# Editing a minibinder against a fungal specific transcription factor

Target, a fungal specific transcription factor from leotiomyceta (possibly one domain of it): MASYISPVLPTGTSVDPRAVAFFDTFYRTSDTPTAHGQYAKLFLPDATLIMASKKAAGFDQILALRQGMWAAVAARSHTVSKIFPFGSDSNEFMLYGTVKYTSKTGQDSSKEWAAHAELVEDASGELKLPFYQVYLDTAAPAS

Starting binder, 79 residues: GDPSEEDLRAAREAFERLKRRKGKRPGELTAEKLERLWEAARDDPDALVRIGRAMGVIDLLESPDPEEREWARRVRDGQ

Predicted starting complex, target first:
Amino acid sequence: MASYISPVLPTGTSVDPRAVAFFDTFYRTSDTPTAHGQYAKLFLPDATLIMASKKAAGFDQILALRQGMWAAVAARSHTVSKIFPFGSDSNEFMLYGTVKYTSKTGQDSSKEWAAHAELVEDASGELKLPFYQVYLDTAAPAS
Amino acid sequence: GDPSEEDLRAAREAFERLKRRKGKRPGELTAEKLERLWEAARDDPDALVRIGRAMGVIDLLESPDPEEREWARRVRDGQ
């Protein structure tokens, strides 16, 4: 399957290819309108998700926040511009990019976003998010 | 376009203000983490401006210090 994201990576700091693959899945899943459970399962069961001013802790709240993000939105498409680790071999990252979305009333928008993510392996060896925070000026459902 | 010197100055100020903040929250951006992030992006002024503006808006708009909130509003507005 072709890559969903094509981020520019820093030249002087190594980024784990498994992390890039995780974010490819994450934003592909994020932009899939019906993939609510799949989205929530990318987080650890006790993870924290902060979407601008909204905070969700744990699977049920993350699922509910995810569902609410789509209430007024028909389509979303993330572009991930760059990924920066917090030092070589770090499991923490700052990402930024843009997101295009269309409201259910047909209005198009584009927003800039940044995100702070932590990745860890779960018991099965799969990468998951214990923490994900989106930095936006508004509480819009853009990310 | 390339960021202006004013935009870069604002980004540096945002990083410095965030390094001095004390607070408790999940995923707190400590001074050490902010230094590592700056070093990872040091040759990319557009990234520094984008990241600094985003972080400055969110973390400092809710600061208990009114001076920090006013500074953050100016960063949000591109001043």
């Amino acid at each position: 399957m072709a890559s969903y994201i094509s981020p520019v990576l820093p030249t002087g700091t190594s980024v784990d290819p498994r992390a890039v693959a995780f974010f490819d899945t994450f934003y592909r899943t994020s932009d899939t309108p019906t993939a609510h459970g799949q989205y929530a399962k990318l987080f650890l069961p006790d993870a924290t998700l902060i979407m601008a001013s909204k905070k969700a802790a744990g699977f049920d709240q993350i699922l509910a926040l995810r569902q609410g993000m789509w209430a007024a939105v028909a389509a979303r498409s993330h572009t991930v511009s760059k990924i920066f680790p917090f030092g070589s071999d770090s499991n923490e990252f700052m990402l930024y990019g843009t997101v295009k979305y269309t409201s259910k009333t047909g209005q198009d928008s584009s927003k800039e976003w940044a995100a702070h993510a932590e990745l860890v392996e779960d018991a099965s060896g799969e990468l998951k998010l214990p923490f994900y925070q989106v930095y936006l000026d508004t509480a819009a459902p853009a990310s | 376009g390339d960021p202006s010197e004013e935009d870069l100055r604002a980004a540096r100020e945002a990083f410095e203000r965030l390094k001095r903040r004390k607070g408790k929250r999940p995923g707190e951006l400590t001074a050490e983490k902010l230094e590592r992030l700056w070093e990872a992006a040091r040759d990319d002024p557009d990234a520094l401006v984008r990241i600094g503006r985003a972080m400055g808006v969110i973390d400092l708009l809710e600061s208990p210090d009114p001076e920090e909130r006013e500074w953050a509003r100016r960063v949000r507005d591109g001043q």

The site lies mostly on the target's β-strands. Binder helix 2 covers target F84, F86 and M94, while helix 3 runs across target Y96 and Y135 toward the loop at L136 and D137. Target K82, E92 and E112 form salt bridges with the binder.

All structures and outcomes here are computed, and none is measured in an assay. Each design is built on and compared with the template, meaning the best design so far. Edits always refer to binder residues.

## 1. R76->L

The sequence containing R76->L is predicted to bind more loosely. In helix 4, the arginine only grazes target D137, and the leucine rests on target A52 instead. Binder M55 and I58 lose contact with target M94 and L136, which may outweigh the new contacts elsewhere. The template is unchanged.

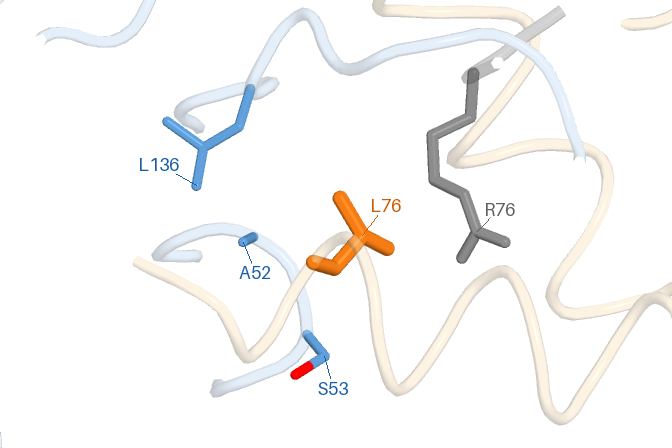
R76->L near target A52, S53 and L136, with the old binder laid onto the new pose, the old side chain gray, the new one orange and target residues blue. Dashes in these pictures mark polar contacts in a single prediction; the text counts only contacts that most of the models share.

## 2. R50->V

With R50->V, predicted binding is essentially preserved. The helix 3 arginine lies on target Y96, pairs with E112 and hydrogen bonds to the G97 backbone. Valine keeps only the Y96 contact, so the polar interactions appear dispensable. The edit is not carried forward.

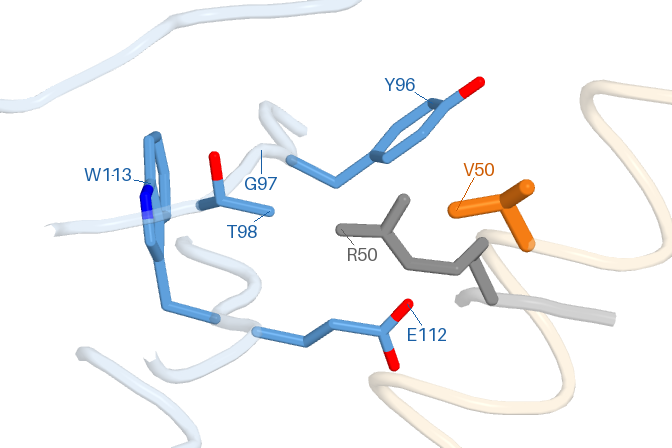
R50->V beside target Y96, G97 and E112.

## 3. L37->S and A54->R

The computed verdict on L37->S with A54->R is reduced binding. Binder L37, in helix 2, sits against target F84, F86 and M94, while A54, in helix 3, barely reaches target A114 and Y135. The variant has no reliable pose. Serine plausibly leaves the hydrophobic patch uncovered, but the arginine could also be responsible. Neither edit is kept.

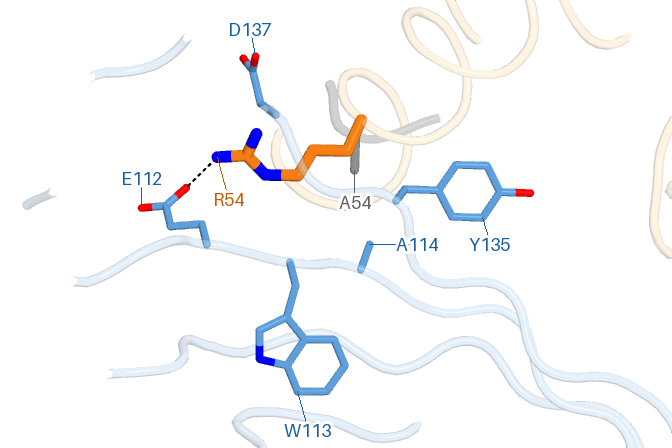
A54->R near target E112, W113, A114 and Y135.

## 4. G27->I and K33->M

The G27->I, K33->M variant is predicted to be a much weaker binder than the template. Its placement on the target is uncertain. Methionine cannot make the salt bridge from helix 2 to target E92, and isoleucine may strain the loop where the glycine backbone bonds to target H116. Either could matter, and both are dropped.

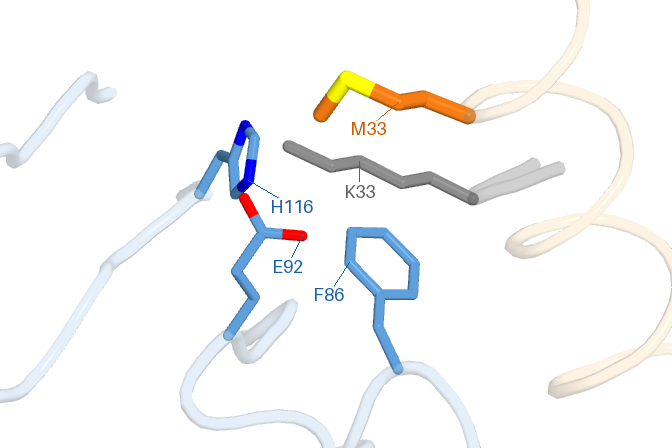
K33->M with target F86, E92 and H116.

## 5. R25->H

The sequence carrying R25->H is expected to bind more tightly. This loop position trades a hydrogen bond to target Q133 for contact with target K55. Removing a positive charge near that lysine may help, though the contacts alone do not establish the cause. This design becomes the template.

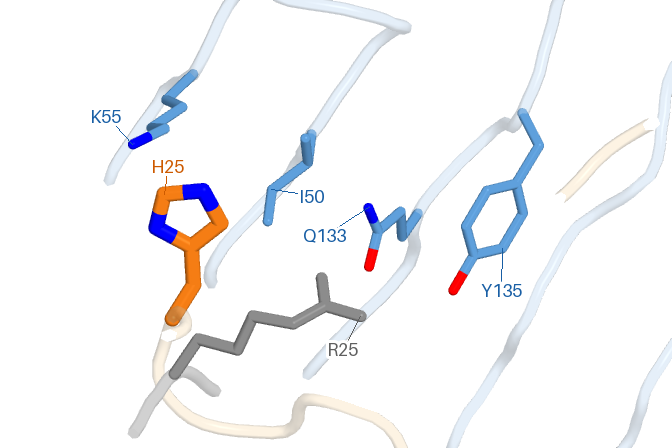
R25->H among target I50, K55, Q133 and Y135.

## 6. G27->K

For G27->K, modelled binding holds about steady. The glycine now only brushes target H116 and F131, whereas lysine lies against F131 and forms a salt bridge with target E118. The loop seems to tolerate a long side chain without profiting from it. The template keeps G27.

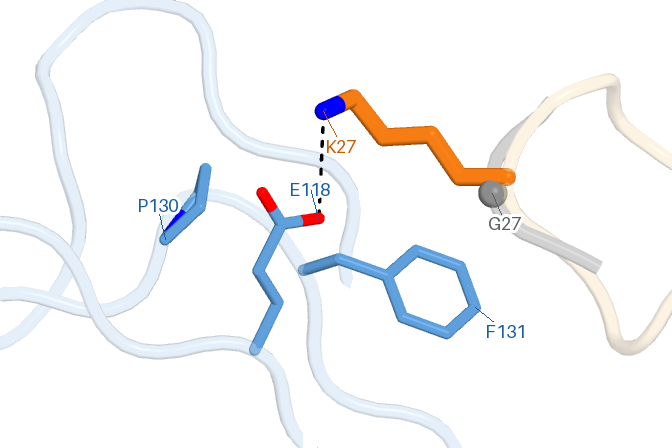
G27->K next to target E118, P130 and F131.

## 7. L37->R and A41->L

The prediction for L37->R with A41->L is sharply reduced binding. The arginine still touches target F86 and M94 and adds hydrogen bonds to H116 and Y135, while L41 meets target F84 as alanine does. However, the pose shifts, and binder L29 leaves target F86 and H116. A charge on the hydrophobic patch, extra bulk in helix 2, or both may displace the binder. The pair is discarded.

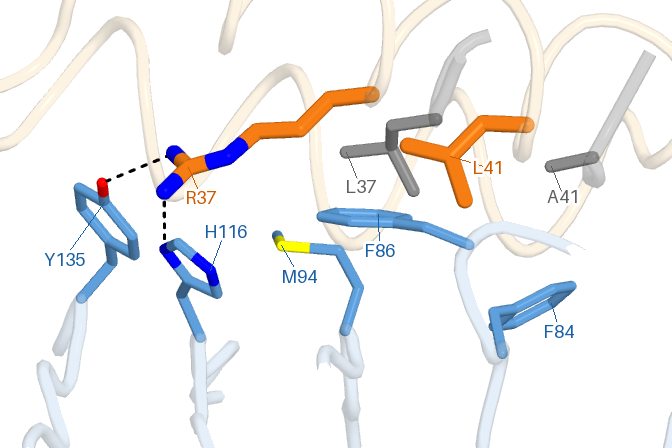
L37->R and A41->L against target F84, F86, M94, H116 and Y135.

## 8. D46->L and L61->F

The D46->L, L61->F variant is a weaker binder than the template in the prediction. Position 46, in helix 3, loses its faint contact with target Y96, and the loop phenylalanine only skims target D137. Neither hydrophobic side chain finds much to cover, but the contacts do not clearly explain the decline. The template stands.

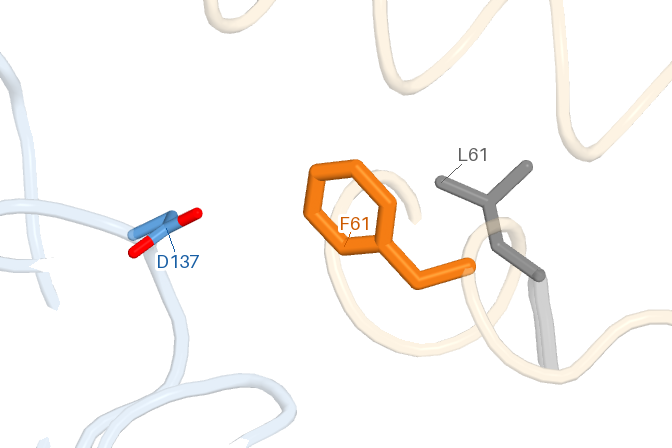
L61->F near target D137.

## 9. A54->N

The sequence containing A54->N is predicted to bind about as tightly as the template. Asparagine reaches target E112, W113 and A114, filling space that alanine leaves open. The cost of burying a polar amide may cancel the benefit of that fit. The edit is not adopted.

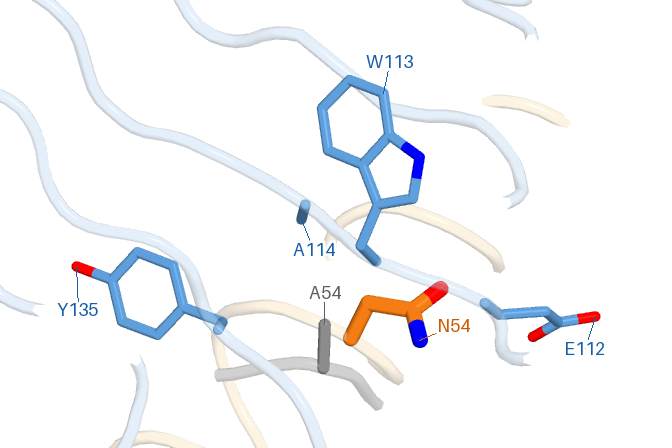
A54->N facing target E112, W113, A114 and Y135.

## 10. A41->L, A47->F and D59->F

With A41->L, A47->F and D59->F, computed binding diminishes. L41 stays on target F84, and F47 in helix 3 adds target K82 to the alanine's contacts with F84 and Y96. F59 gives up the aspartate's hydrogen bond to target Q133 and its contact with Y135. That loss or crowding around F84 could explain the result. None of the three is kept.

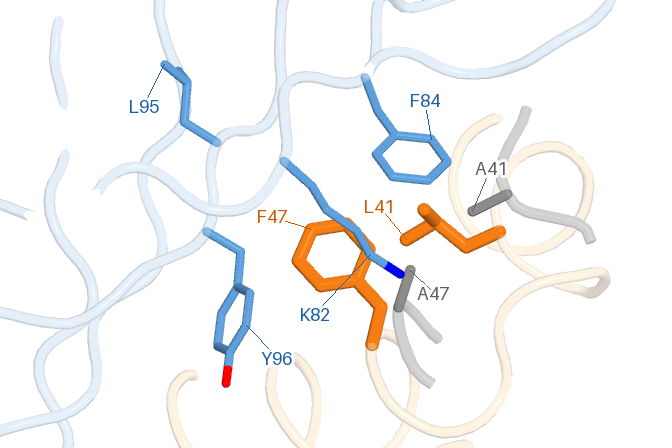
A47->F and A41->L around target K82, F84 and Y96.

## 11. A14->I and I58->S

The modelled verdict on A14->I with I58->S is improved binding. Position 14, in helix 1, has no lasting target contact in either form. In helix 3, S58 keeps target Y135 and L136 but releases A52 and D137, while binder A40 and A54 gain target F86 and W113. The smaller residue may let the helices settle differently, or I14 may support the fold. Both edits enter the template.

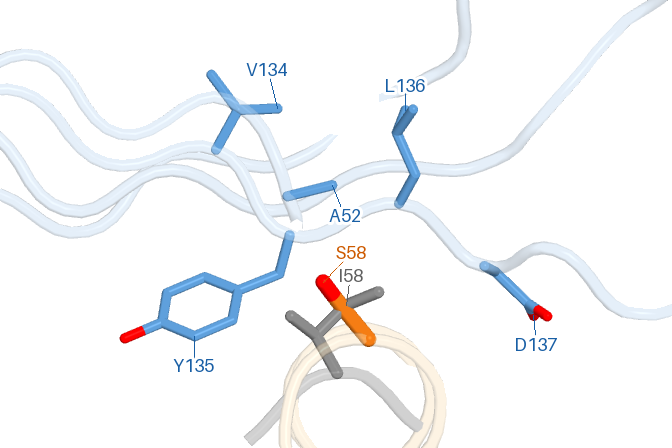
I58->S beside target A52, Y135, L136 and D137.

## 12. R53->I, V57->L and S58->A

The R53->I, V57->L, S58->A variant is expected to be a far weaker binder than the template. Position 53 loses its salt bridge to target D137, position 57 comes away from target D137 and T138, and A58 retains only target Y135. Together the edits appear to loosen the hold of helix 3 on this target loop. The template is unchanged.

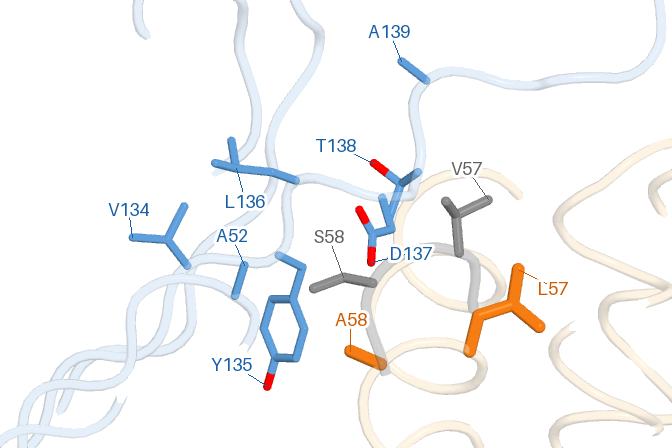
S58->A and V57->L along target Y135, L136, D137 and T138.

## 13. A47->M and V57->K

The sequence with A47->M and V57->K is modelled to bind more loosely. Methionine touches target K82 and Y96 but loses F84, and lysine keeps target D137 without forming a salt bridge. Binder A40 and D44 also leave target F86 and F84, suggesting that bulk at 47 props the surfaces apart, though K57 may contribute. Both edits are dropped.

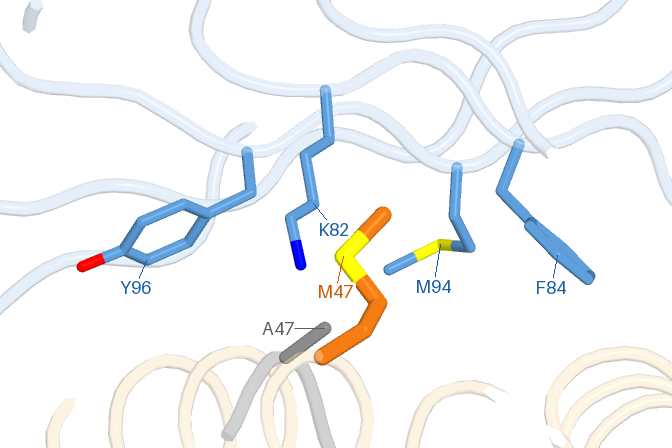
A47->M among target K82, F84, M94 and Y96.

## 14. K33->D

With K33->D, predicted binding falls. In the template, the lysine forms salt bridges with target E92 and E118. Aspartate touches target F86 but places a negative charge near E92, probably turning attraction into repulsion. K33 stays.

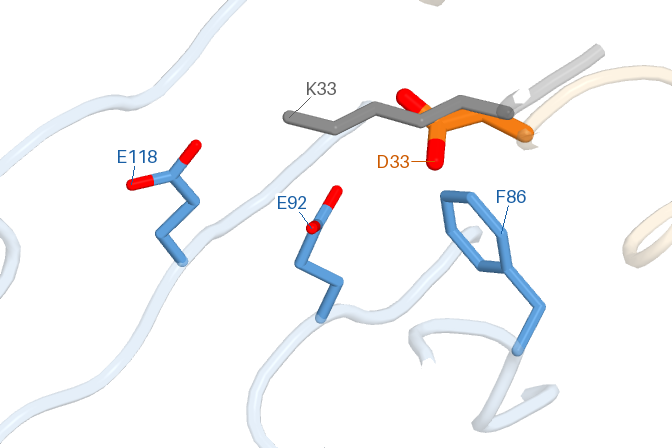
K33->D near target F86, E92 and E118.

## 15. E62->D

The computed verdict on E62->D is essentially unchanged binding. This loop glutamate scarcely touches target S53, and the shorter aspartate has no regular target contact, so little seems at stake. The template keeps E62.

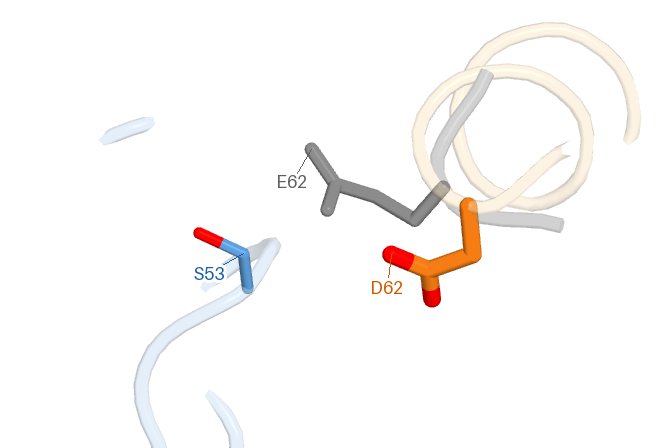
E62->D near target S53.

## 16. A10->R, A54->L and M55->I

The A10->R, A54->L, M55->I variant is predicted to be a stronger binder than the template. Position 10, in helix 1, stays clear of the target, and I55 lies on target Y135 as methionine does. L54 keeps target W113 and A114, loses Y135, and adds Y96, E112 and L136. Since asparagine here is neutral in the prediction, nonpolar filling is an attractive explanation, but leucine is not tested alone. All three edits are carried forward.

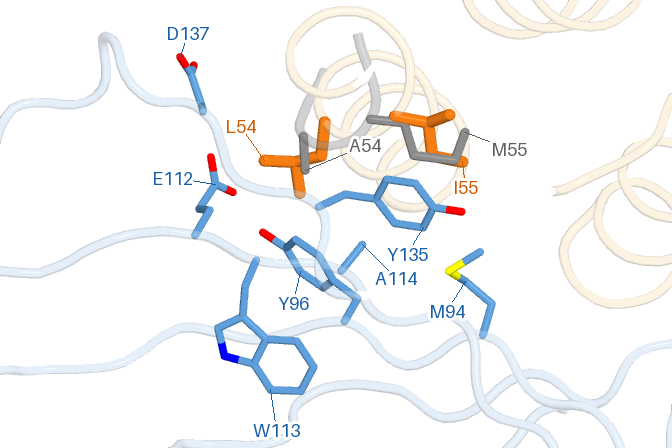
A54->L and M55->I against target Y96, E112, W113, A114 and Y135.

## 17. K33->R

The sequence containing K33->R is expected to bind with about the same tightness. Arginine reproduces the lysine's contact with target F86 and its salt bridge to E92, suggesting that either long, positive side chain serves. The template retains lysine.

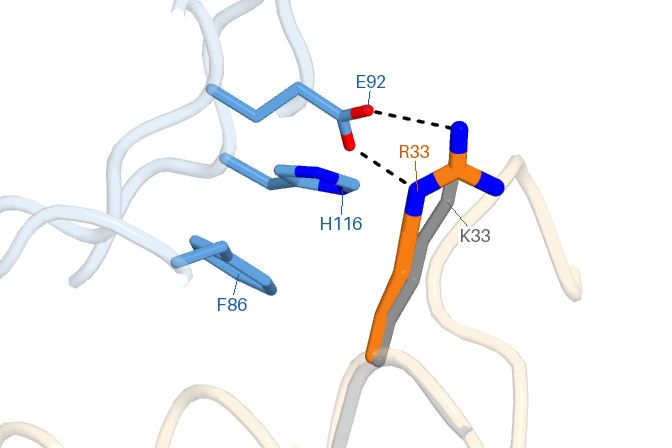
K33->R with target F86, E92 and H116.

## 18. L37->K, D44->E and A47->R

With L37->K, D44->E and A47->R, modelled binding drops steeply. No dependable pose emerges. In the template, binder L37 and A47 both touch target F84, and the loop residue D44 pairs with target K82. Two positive charges on this hydrophobic surface are a likely cause, although the longer acid may play a part. None is kept.

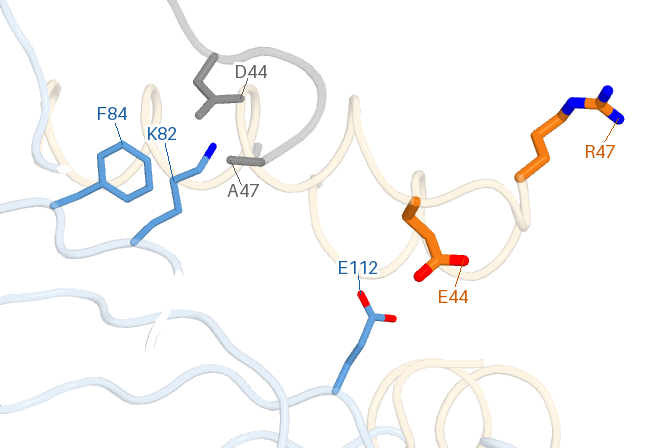
A47->R and D44->E near target K82, F84 and E112, with the variant laid onto the earlier design's pose.

## The final design

The best overall is design 16: GDPSEEDLRRAREIFERLKRRKGKHPGELTAEKLERLWEAARDDPDALVRIGRLIGVSDLLESPDPEEREWARRVRDGQ

It carries A10->R, A14->I, R25->H, A54->L, M55->I and I58->S. It is predicted to bind far better than the starting binder, with a confidently modelled interface.

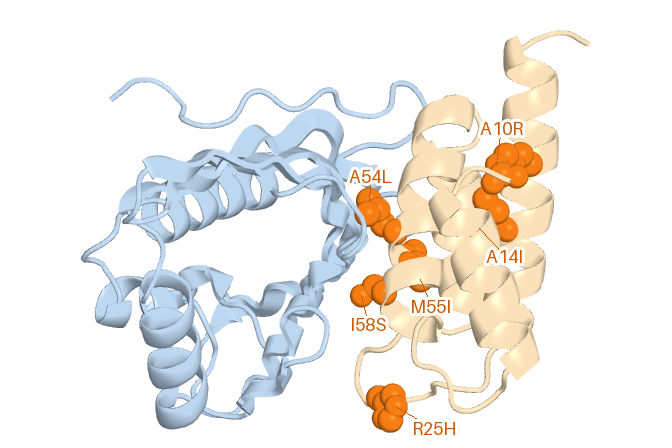
The final complex, with the target pale blue, the binder pale orange and side chains that differ from the start as orange spheres.

## What the target wants

The predictions favor nonpolar cover for target F84, F86 and M94, supplied by binder L29, L37 and I51, with small alanines at 41 and 47. Every design with a polar residue at 37 or a larger one at 41 or 47 fares worse, though always alongside other edits.

Along helix 3, the favored combination is leucine at 54, between target Y96, W113, A114 and L136, with isoleucine at 55 and serine at 58 against target Y135. Binder V57 and R76 contact target D137, and both are best left in place on this evidence.

At the rim, the predictions favor lysine or arginine at 33, facing target E92, and disfavor aspartate there. They also prefer histidine to arginine at 25. Extra salt bridges or hydrogen bonds, and large hydrophobic residues with little to cover, do not reliably improve predicted binding.